Side-chain replacements in a nanobody against a Microbacterium DUF5655 protein

The binder covers a patch of β-strands and neighboring loops on a DUF5655 domain-containing protein from an unclassified Microbacterium. Tyrosines and small hydrophobic residues line the strands, with charged and polar groups among and around them. All structures and binding outcomes described here are computed, not measured.

Target sequence: MDQEPTVEQYLDGKSPEVVALYDRFIELAEGCGPFIYSVNKSAITIKGTRRGFAGVVPGDDHLRGYLDLTRAIGADPRIQRSAPYESRLFVNYFRVTSLDEMDDTFAQWLAEAYEVGRGAHLAGPKQR

Starting nanobody sequence: EVQLVESGGGLVQAGGSLRLSCVASGIDIDFLVMAWYRQPPGNERDWVATIRRESTKYADSVKGRFTVSRDNAKNTLYLQMNSLEPEDTATYYCWDQWDDIWGQGTLVTVSS

Computed backbone of the complex, before any changes:
């Protein structure tokens, strides 16, 4: 019988460096406000009061993930790709290998994503 | 390690229907932006459709005729093509936008 994986199972076998990256990401997310985990086979995702807004996939020597924002993040080596997926949302895929990459700028991106998790994008100006 | 394999292409008469499959291995597709593109003979690849979770988008030329969907349990992306026209003739590719990985393609030929 297949069970949904736990965060602990996702992190099993990962290096201390990758676990530290995960912990930093969660620390930054906790700084934004309350959220809940939605862990599945593909990712450790986090949800605000209205919807999911971010997710992470620990790798062997890096942390991959995504941030749902109302914009595409511009050129930055941490952002692998951005794509629209709803009328007001963009998924921004990131990859980080060091704690230094999760700086104030990254924290700002995560705060923007958190507002999407609260549904703030539904109350903002409409785009044509 | 990440692989996408398209299937379901073939020869079909105008007005007919066909369902393409894209089986992914080495990555789970349920949180990804994935897309179908097509390359008509002698032309560039054209975007067809994009899906993430419940959100779908379509090129104007296929809107109302094509439907993109997925089955997360089978890790498979689908493209249902209805009311096919000769101009839909192309090699169809699925794309994992995150990893920038393409499948090998499946040929669809629509005869008049």
């Amino acid at each position: 019988m297949d069970q949904e994986p736990t965060v602990e199972q996702y992190l099993d076998g990962k290096s201390p460096e990758v676990v530290a990256l995960y912990d930093r990401f969660i620390e930054l997310a906790e700084g934004c406000g309350p959220f809940i985990y939605s862990v599945n086979k593909s990712a450790i995702t986090i949800k605000g009061t209205r919807r999911g807004f971010a997710g992470v996939v620990p790798g062997d020597d890096h942390l991959r993930g995504y941030l749902d924002l109302t914009r595409a993040i511009g050129a930055d080596p941490r952002i692998q790709r951005s794509a629209p997926y709803e009328s007001r949302l963009f998924v921004n895929y990131f990859r980080v290998t060091s704690l230094d990459e999760m700086d104030d700028t990254f924290a700002q991106w995560l705060a923007e994503a958190y507002e999407v998790g609260r549904g703030a994008h539904l109350a903002g100006p409409k785009q044509r | 390690e990440v692989q996408l394999v398209e299937s379901g292409g073939g020869l079909v008469q105008a007005g007919g229907s066909l369902r393409l499959s894209c089986v992914a291995s080495g990555i789970d597709i349920d949180f990804l932006v994935m897309a179908w593109y097509r390359q008509p003979p002698g032309n560039e690849r054209d975007w067809v459709a994009t899906i993430r979770r419940e959100s779908t988008k379509y090129a104007d030329s296929v809107k109302g005729r094509f439907t993109v969907s997925r089955d997360n349990a089978k890790n498979t992306l689908y493209l249902q093509m209805n009311s096919l026209e000769p101009e839909d003739t192309a090699t169809y590719y699925c794309w994992d936008q995150w990893d920038d990985i393409w499948g090998q393609g499946t040929l669809v030929t629509v005869s008049s």

Residues are numbered sequentially along each chain, without an antibody numbering scheme. Target residues are always labeled as such, and all others belong to the binder, which engages through its loops CDR1, CDR2 and CDR3. Each candidate is made from, and compared with, the best design so far, called the template. The starting nanobody is the first template.

Candidate 1. V33L lengthens a CDR1 valine that rests against target V91 and forms a backbone hydrogen bond to target Y93. The complex bearing V33L is predicted to be looser than with the template, which stays in place. No reliable binding geometry emerges, so the cause is unclear, although the larger side chain may fit poorly among its present neighbors.

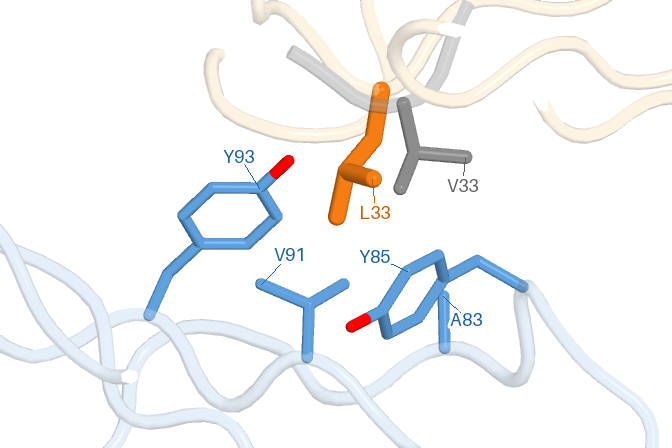
V33L laid onto the template's pose near target V91 and Y93, with the old side chain gray, the new one orange and target residues blue. Only one of the repeated predictions is pictured each time, with dashes for its possible hydrogen bonds; the text goes by what most predictions agree on, which may be fewer bonds.

Candidate 2. R53F+K57M removes two positive charges from CDR2. R53 hydrogen-bonds to target Y66 but lies near the like-charged target R51, while K57 packs against target Y85 and E86. Against the template, the pair likely wins on predicted binding, and it becomes the new template. F53 only grazes target Y66, M57 keeps the lysine's packing partners, and D30 in CDR1 gains contact with target N40. Relief of charge repulsion is a plausible reason, but the two replacements cannot be credited separately.

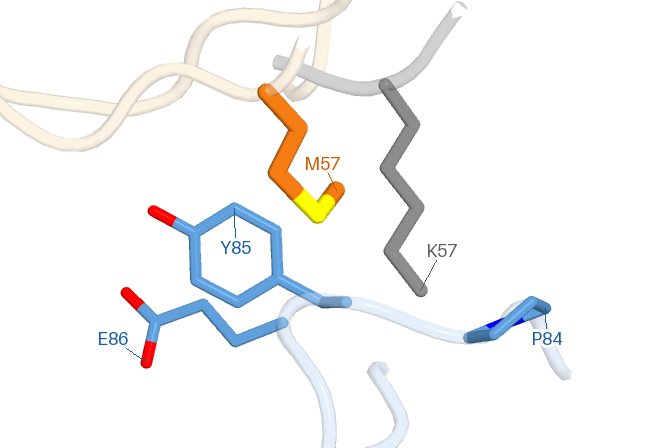
K57M beside target P84, Y85 and E86.

Candidate 3. R52P+S55K again alters CDR2. R52 forms a salt bridge with target D68, packs against target Y85 and V91, makes a backbone hydrogen bond to target Y85 and sits near target R51. S55 hydrogen-bonds to target E86. The predicted effect on binding is strongly unfavorable, and the pair is dropped. The candidate has no dependable pose. Proline cannot reach as arginine does and may distort the loop, though the lysine could also contribute.

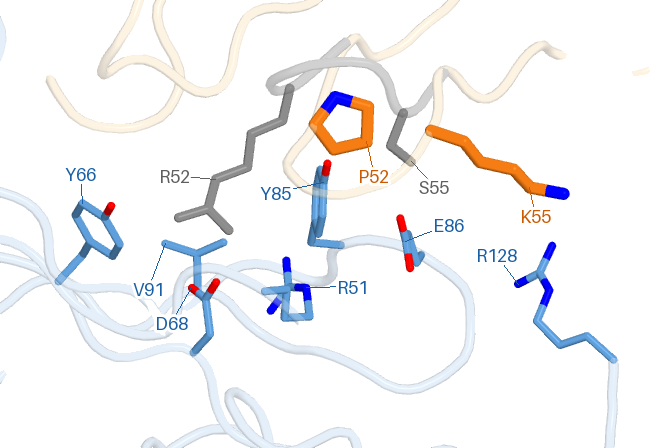
R52P+S55K laid onto the template's pose near target D68, Y85 and E86.

Candidate 4. M57L puts a branched side chain in place of the CDR2 methionine lying against target Y85 and E86. The modelled complex is about as tight as with the template, so methionine stays. Leucine keeps the same partners, although D28 and D30 lose their packing against target S42 and N40, respectively. Either hydrophobic side chain appears adequate here.

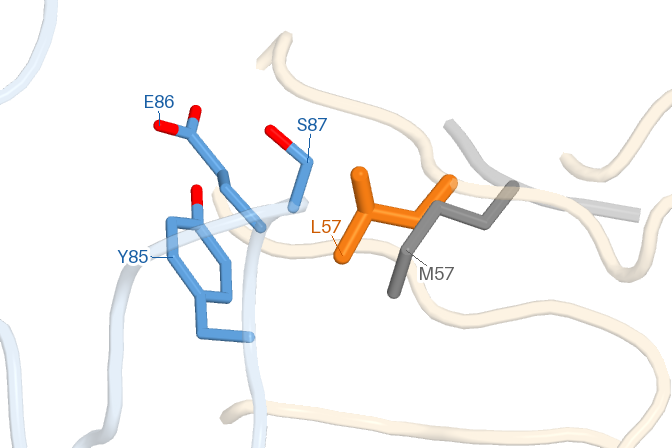
M57L beside target Y85, E86 and S87.

Candidate 5. W98D replaces the CDR3 tryptophan that spreads across target V57, R64, G65, Y66 and Y93. Against the template, it loses heavily on predicted binding and is discarded. No credible docking arrangement remains. Aspartate could in principle pair with target R64, but it probably leaves a broad, largely nonpolar surface uncovered.

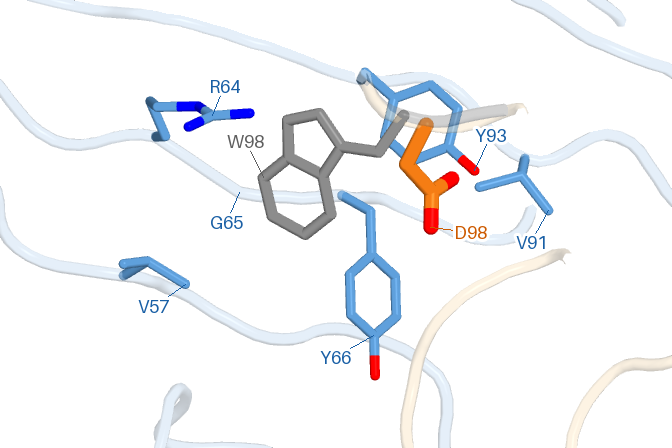
W98D laid onto the template's pose near target V57, R64, G65, Y66 and Y93.

Candidate 6. F31Q+D100W changes both CDR1 and CDR3. F31 nestles against target S42, A43, V57 and Y66, and D100 packs and forms a salt bridge with target R81. The computed effect on binding is strongly unfavorable, leaving the template unchanged. The binder cannot be placed with confidence. The pair trades a packed ring for a polar amide and a charge partner for a bulky ring, and either exchange could be responsible.

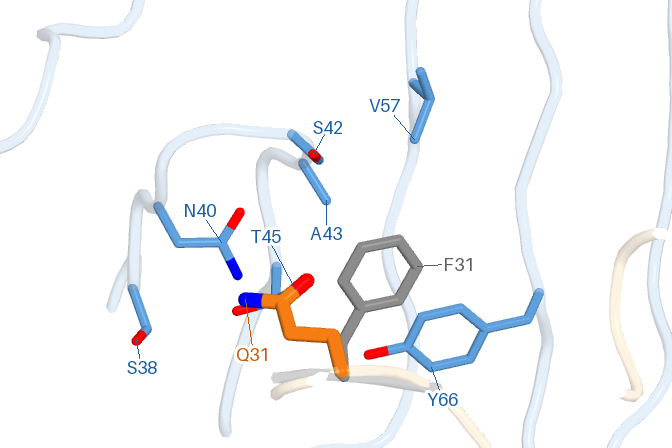
F31Q laid onto the template's pose near target S42, A43, V57 and Y66.

Candidate 7. D28G removes a CDR1 side chain that packs against target K41 and S42 and hydrogen-bonds to both the side chain and backbone of target S42. The resulting complex is predicted to be looser, so aspartate is retained. Glycine scarcely reaches target S42. S55 gains contact with target Y85, but D30, V33 and M57 lose packing against target N40, Y85 and E86, respectively. The aspartate probably steadies this edge of the interface, and glycine may also make the loop more flexible.

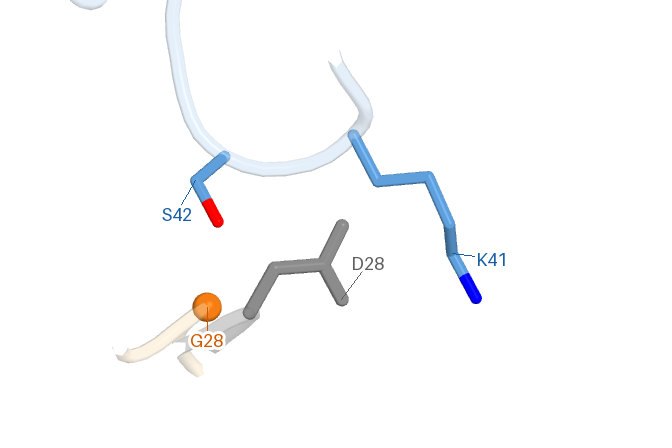
D28G beside target K41 and S42.

Candidate 8. W98I substitutes a branched aliphatic residue for the tryptophan covering target V57, R64, G65, Y66 and Y93. Against the template, it loses by a wide margin in predicted binding and is not kept. Its position on the target is unresolved. Hydrophobicity alone seems insufficient, presumably because isoleucine lacks the breadth of the indole ring.

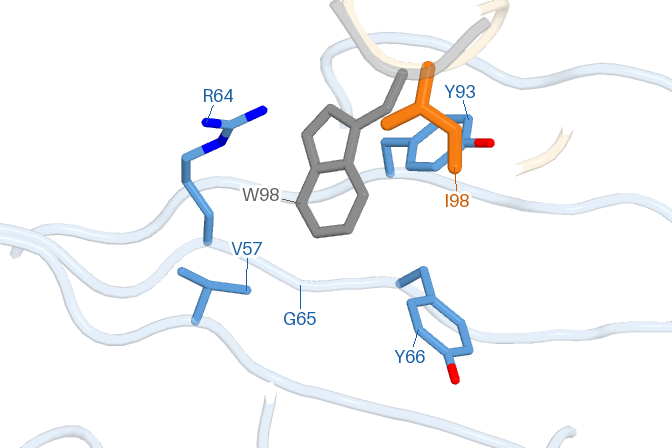
W98I laid onto the template's pose near target V57, R64, G65, Y66 and Y93.

Candidate 9. S55F+W98I combines that isoleucine with a phenylalanine in place of the CDR2 serine bonded to target E86. The predicted effect on binding is strongly unfavorable, and the template stands. Again there is no trustworthy pose. W98I does as much by itself, so the result shows only that S55F fails to compensate.

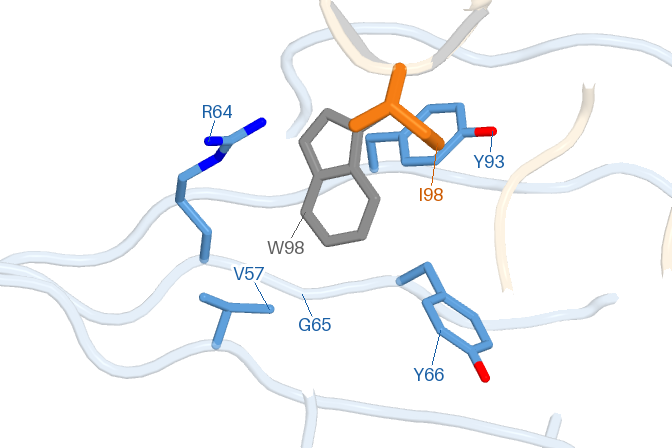
W98I, from S55F+W98I, laid onto the template's pose near target R64, Y66 and Y93.

Candidate 10. F31L exchanges the CDR1 ring that contacts target S42, A43, V57 and Y66 for a smaller hydrophobic group. The complex is expected to be far looser than with the template, and F31 stays. The binding geometry is uncertain. This single replacement suggests that the site needs the size or flat shape of phenylalanine as well as its nonpolar character.

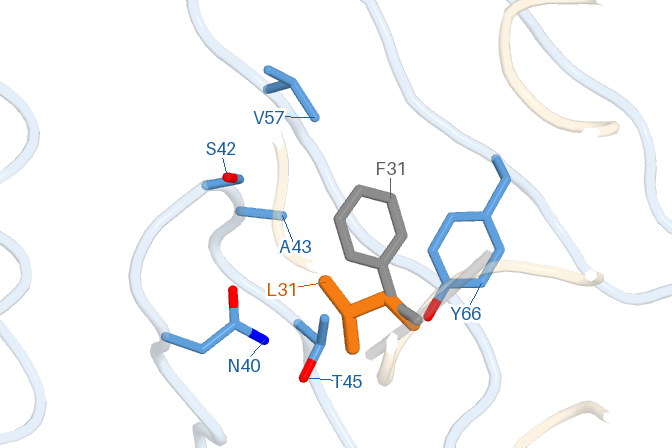
F31L near target S42, A43, V57 and Y66.

Candidate 11. W98L places leucine where tryptophan spans target V57, R64, G65, Y66 and Y93. Against the template, it likely loses on predicted binding and is set aside. A pose does emerge, in which leucine retains only the contact with target Y93. In CDR1, D28 loses its bond to the backbone of target S42, and D30 lets go of target N40. Reduced coverage probably explains the loss, but the contacts do not show why leucine costs less than isoleucine.

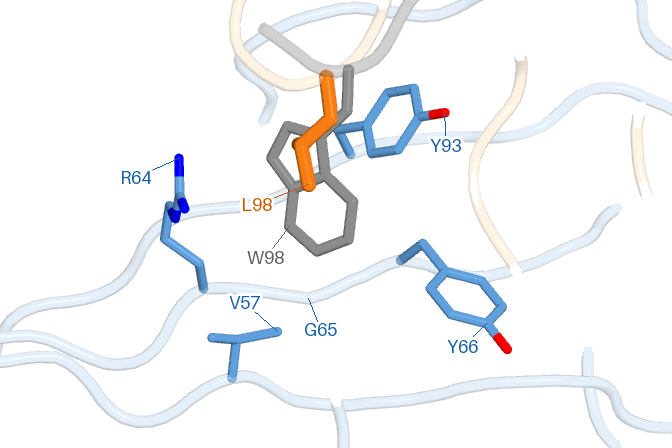
W98L beside target V57, R64, G65, Y66 and Y93.

Candidate 12. R52F introduces a nonpolar ring in place of the CDR2 arginine that pairs with target D68 and lies against target Y85 and V91. The modelled effect on binding is strongly unfavorable, so the template is kept. No convincing pose results. Phenylalanine offers packing surface but no hydrogen-bond donor, which may leave the carboxylate of target D68 without a partner.

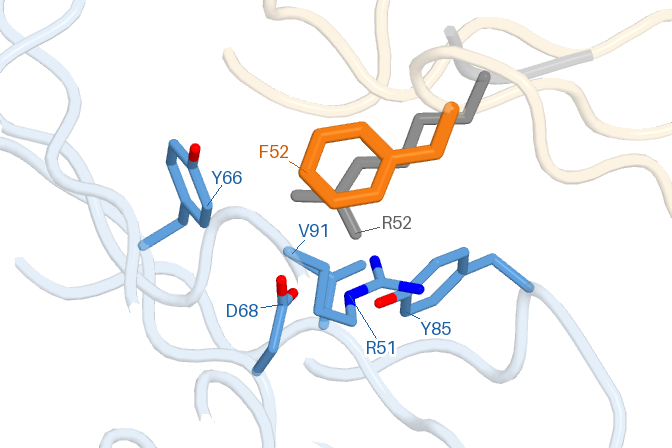
R52F near target Y66, D68, Y85 and V91.

Candidate 13. R52S+D99G removes the side chains that form salt bridges with target D68 and target R64, from CDR2 and CDR3 respectively. The complex is predicted to be much looser, and neither replacement is carried forward. The binder has no well-defined placement. Serine is probably too short to reach target D68 or pack as arginine does, but its effect cannot be separated from that of D99G.

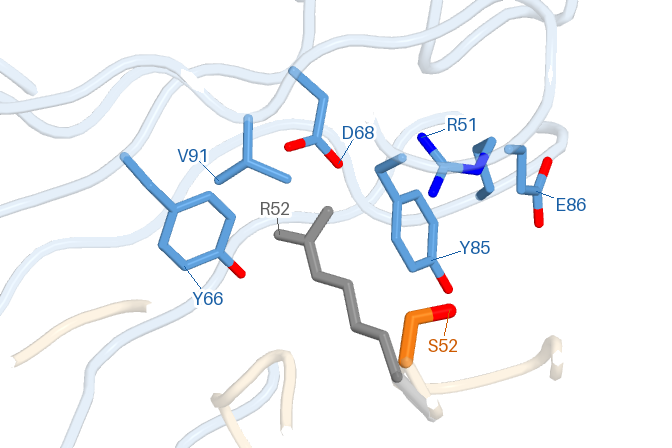
R52S laid onto the template's pose near target D68, Y85 and V91.

Candidate 14. F53L+S55Q changes two CDR2 residues, the phenylalanine that brushes target Y66 and the serine bonded to target E86. Against the template, the pair falls far behind in predicted binding and is discarded. It yields no reliable pose. Such modest contacts do not readily explain so large a loss, which might instead reflect a change in loop shape.

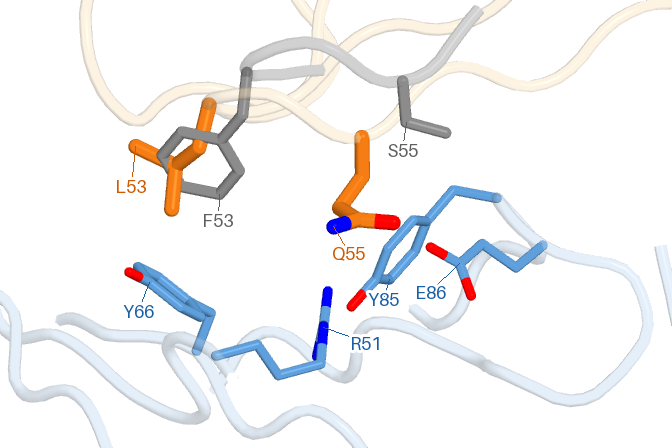
F53L+S55Q near target R51, Y66, Y85 and E86.

Candidate 15. D30T+W98I replaces the CDR1 aspartate that packs and hydrogen-bonds with target N40, together with the tryptophan lying across the target strands. The computed effect on binding is strongly unfavorable, and the template is unchanged. The pose is again undetermined. Because W98I alone suffices for this outcome, little can be inferred about threonine at position 30.

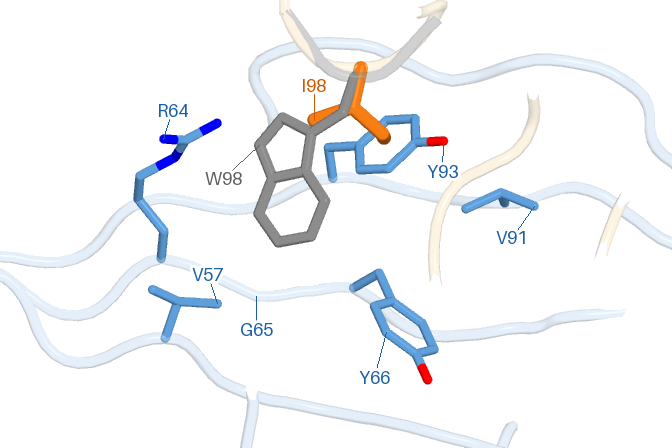
W98I, from D30T+W98I, laid onto the template's pose near target R64, Y66 and Y93.

Candidate 16. F31M puts a flexible, sulfur-containing chain in place of the ring set against target S42, A43, V57 and Y66. The modelled complex is far looser than with the template, and the replacement is dropped. No arrangement is predicted with confidence. Methionine fares like leucine, supporting the inference that this site prefers a rigid aromatic face.

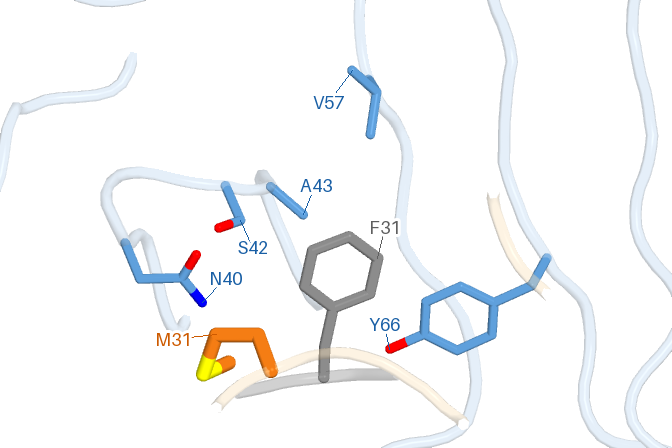
F31M near target S42, A43, V57 and Y66.

Candidate 17. Q97A shortens a CDR3 glutamine that packs against target A83 and Y93, hydrogen-bonds to target Y93 and makes a backbone hydrogen bond with target R81. Against the template, it likely wins on predicted binding and becomes the new template. Alanine keeps the backbone bond and the packing on target Y93. V33 gains contact with target V91, R52 gains a hydrogen bond to target Y85 and no longer lies close to target R51, and W98 gains a backbone hydrogen bond to target R64. D28 loses its bond to the backbone of target S42. The smaller side chain may let the surrounding loops settle more closely.

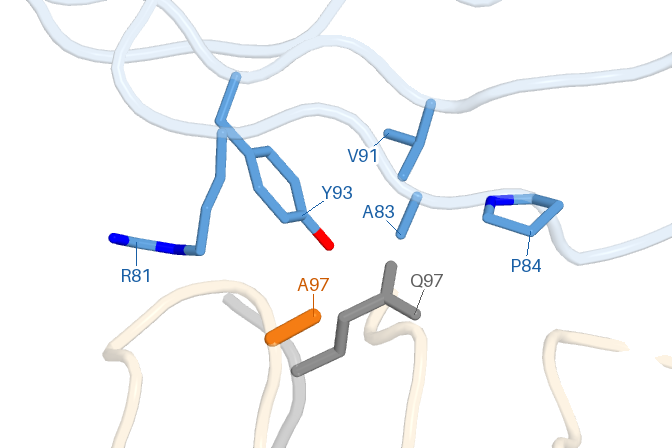
Q97A beside target R81, A83 and Y93.

Candidate 18. V33L returns, now in a template carrying R53F+K57M+Q97A, where the valine touches target Y85 and V91. The predicted effect on binding is strongly favorable, and this candidate becomes the template. Leucine packs against target Y85 and forms a backbone hydrogen bond to target Y93. The same replacement is unfavorable in the starting nanobody, so its value depends on context. Positions 33 and 97 both border target Y93, and alanine may leave room for leucine, although the CDR2 replacements could also matter.

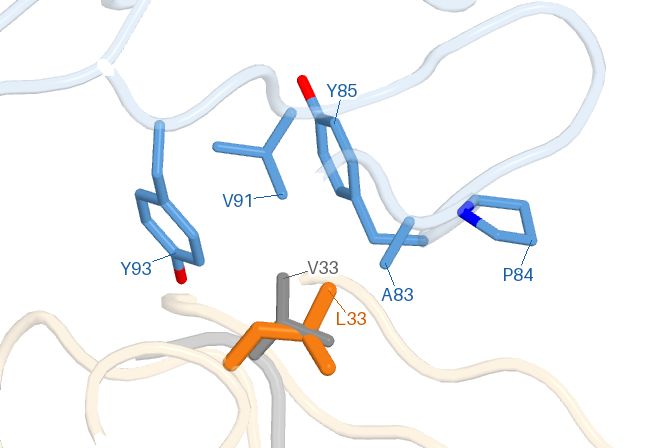
V33L beside target A83, Y85, V91 and Y93.

Candidate 19. R52Y+D100N neutralizes two charged residues. R52 forms a salt bridge with target D68, hydrogen-bonds to target Y85 and packs against target Y66, Y85 and V91, while D100 forms a salt bridge with target R81. The complex is predicted to be tighter, and the pair is adopted. Y52 keeps the arginine's packing partners and both touches and hydrogen-bonds to target D68. N100 still rests against target R81, and L33 shifts from target Y85 to V91. The tyrosine hydroxyl may supply the donor that phenylalanine lacks, but the templates differ and the contribution of D100N is not isolated.

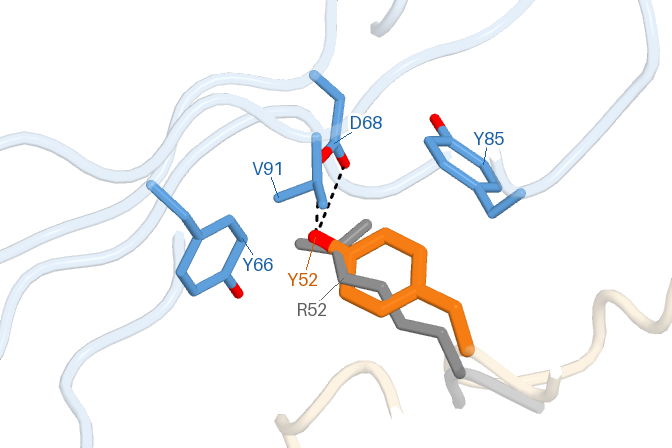
R52Y beside target Y66, D68, Y85 and V91.

The best design overall is candidate 19, which carries V33L+R52Y+R53F+K57M+Q97A+D100N. It has a confidently modelled interface and is predicted to bind far better than the starting nanobody.

Final nanobody sequence: EVQLVESGGGLVQAGGSLRLSCVASGIDIDFLLMAWYRQPPGNERDWVATIYFESTMYADSVKGRFTVSRDNAKNTLYLQMNSLEPEDTATYYCWDAWDNIWGQGTLVTVSS

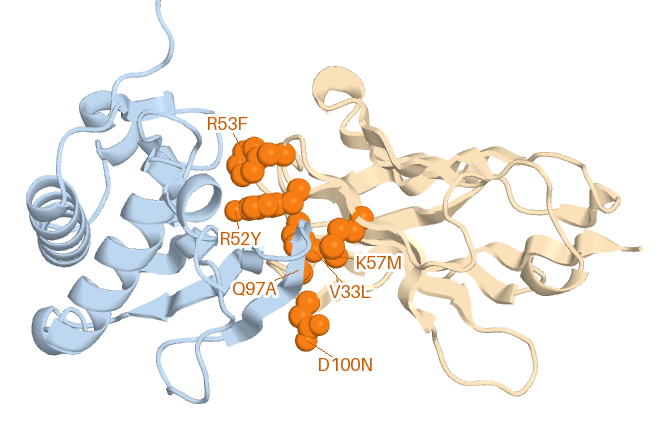
The final complex, with the target pale blue, the binder pale orange and side chains that differ from the start shown as orange spheres.

On this target, the predictions favor an interface carried by large aromatic side chains: F31 against target S42, A43, V57 and Y66, and W98 across target V57, R64, G65 and Y93. Position 52 appears to need both bulk and a hydrogen-bond donor for target D68, as tyrosine or arginine provides. They also favor alanine at 97, with its backbone bond to target R81, and leucine at 33 once that alanine and the CDR2 replacements are present.

At the edges, the predictions favor keeping D28 to hydrogen-bond with target S42. They favor uncharged residues at 53 and 57 as a pair, with methionine and leucine about equal at 57. Serine at 55 is the cautious choice, though it is never varied alone, and a salt bridge from position 100 to target R81 appears dispensable. The predictions argue against aliphatic or polar substitutes at 31 and 98, a ring without a donor at 52, glycine at 28 and, more tentatively, positive charge close to target R51.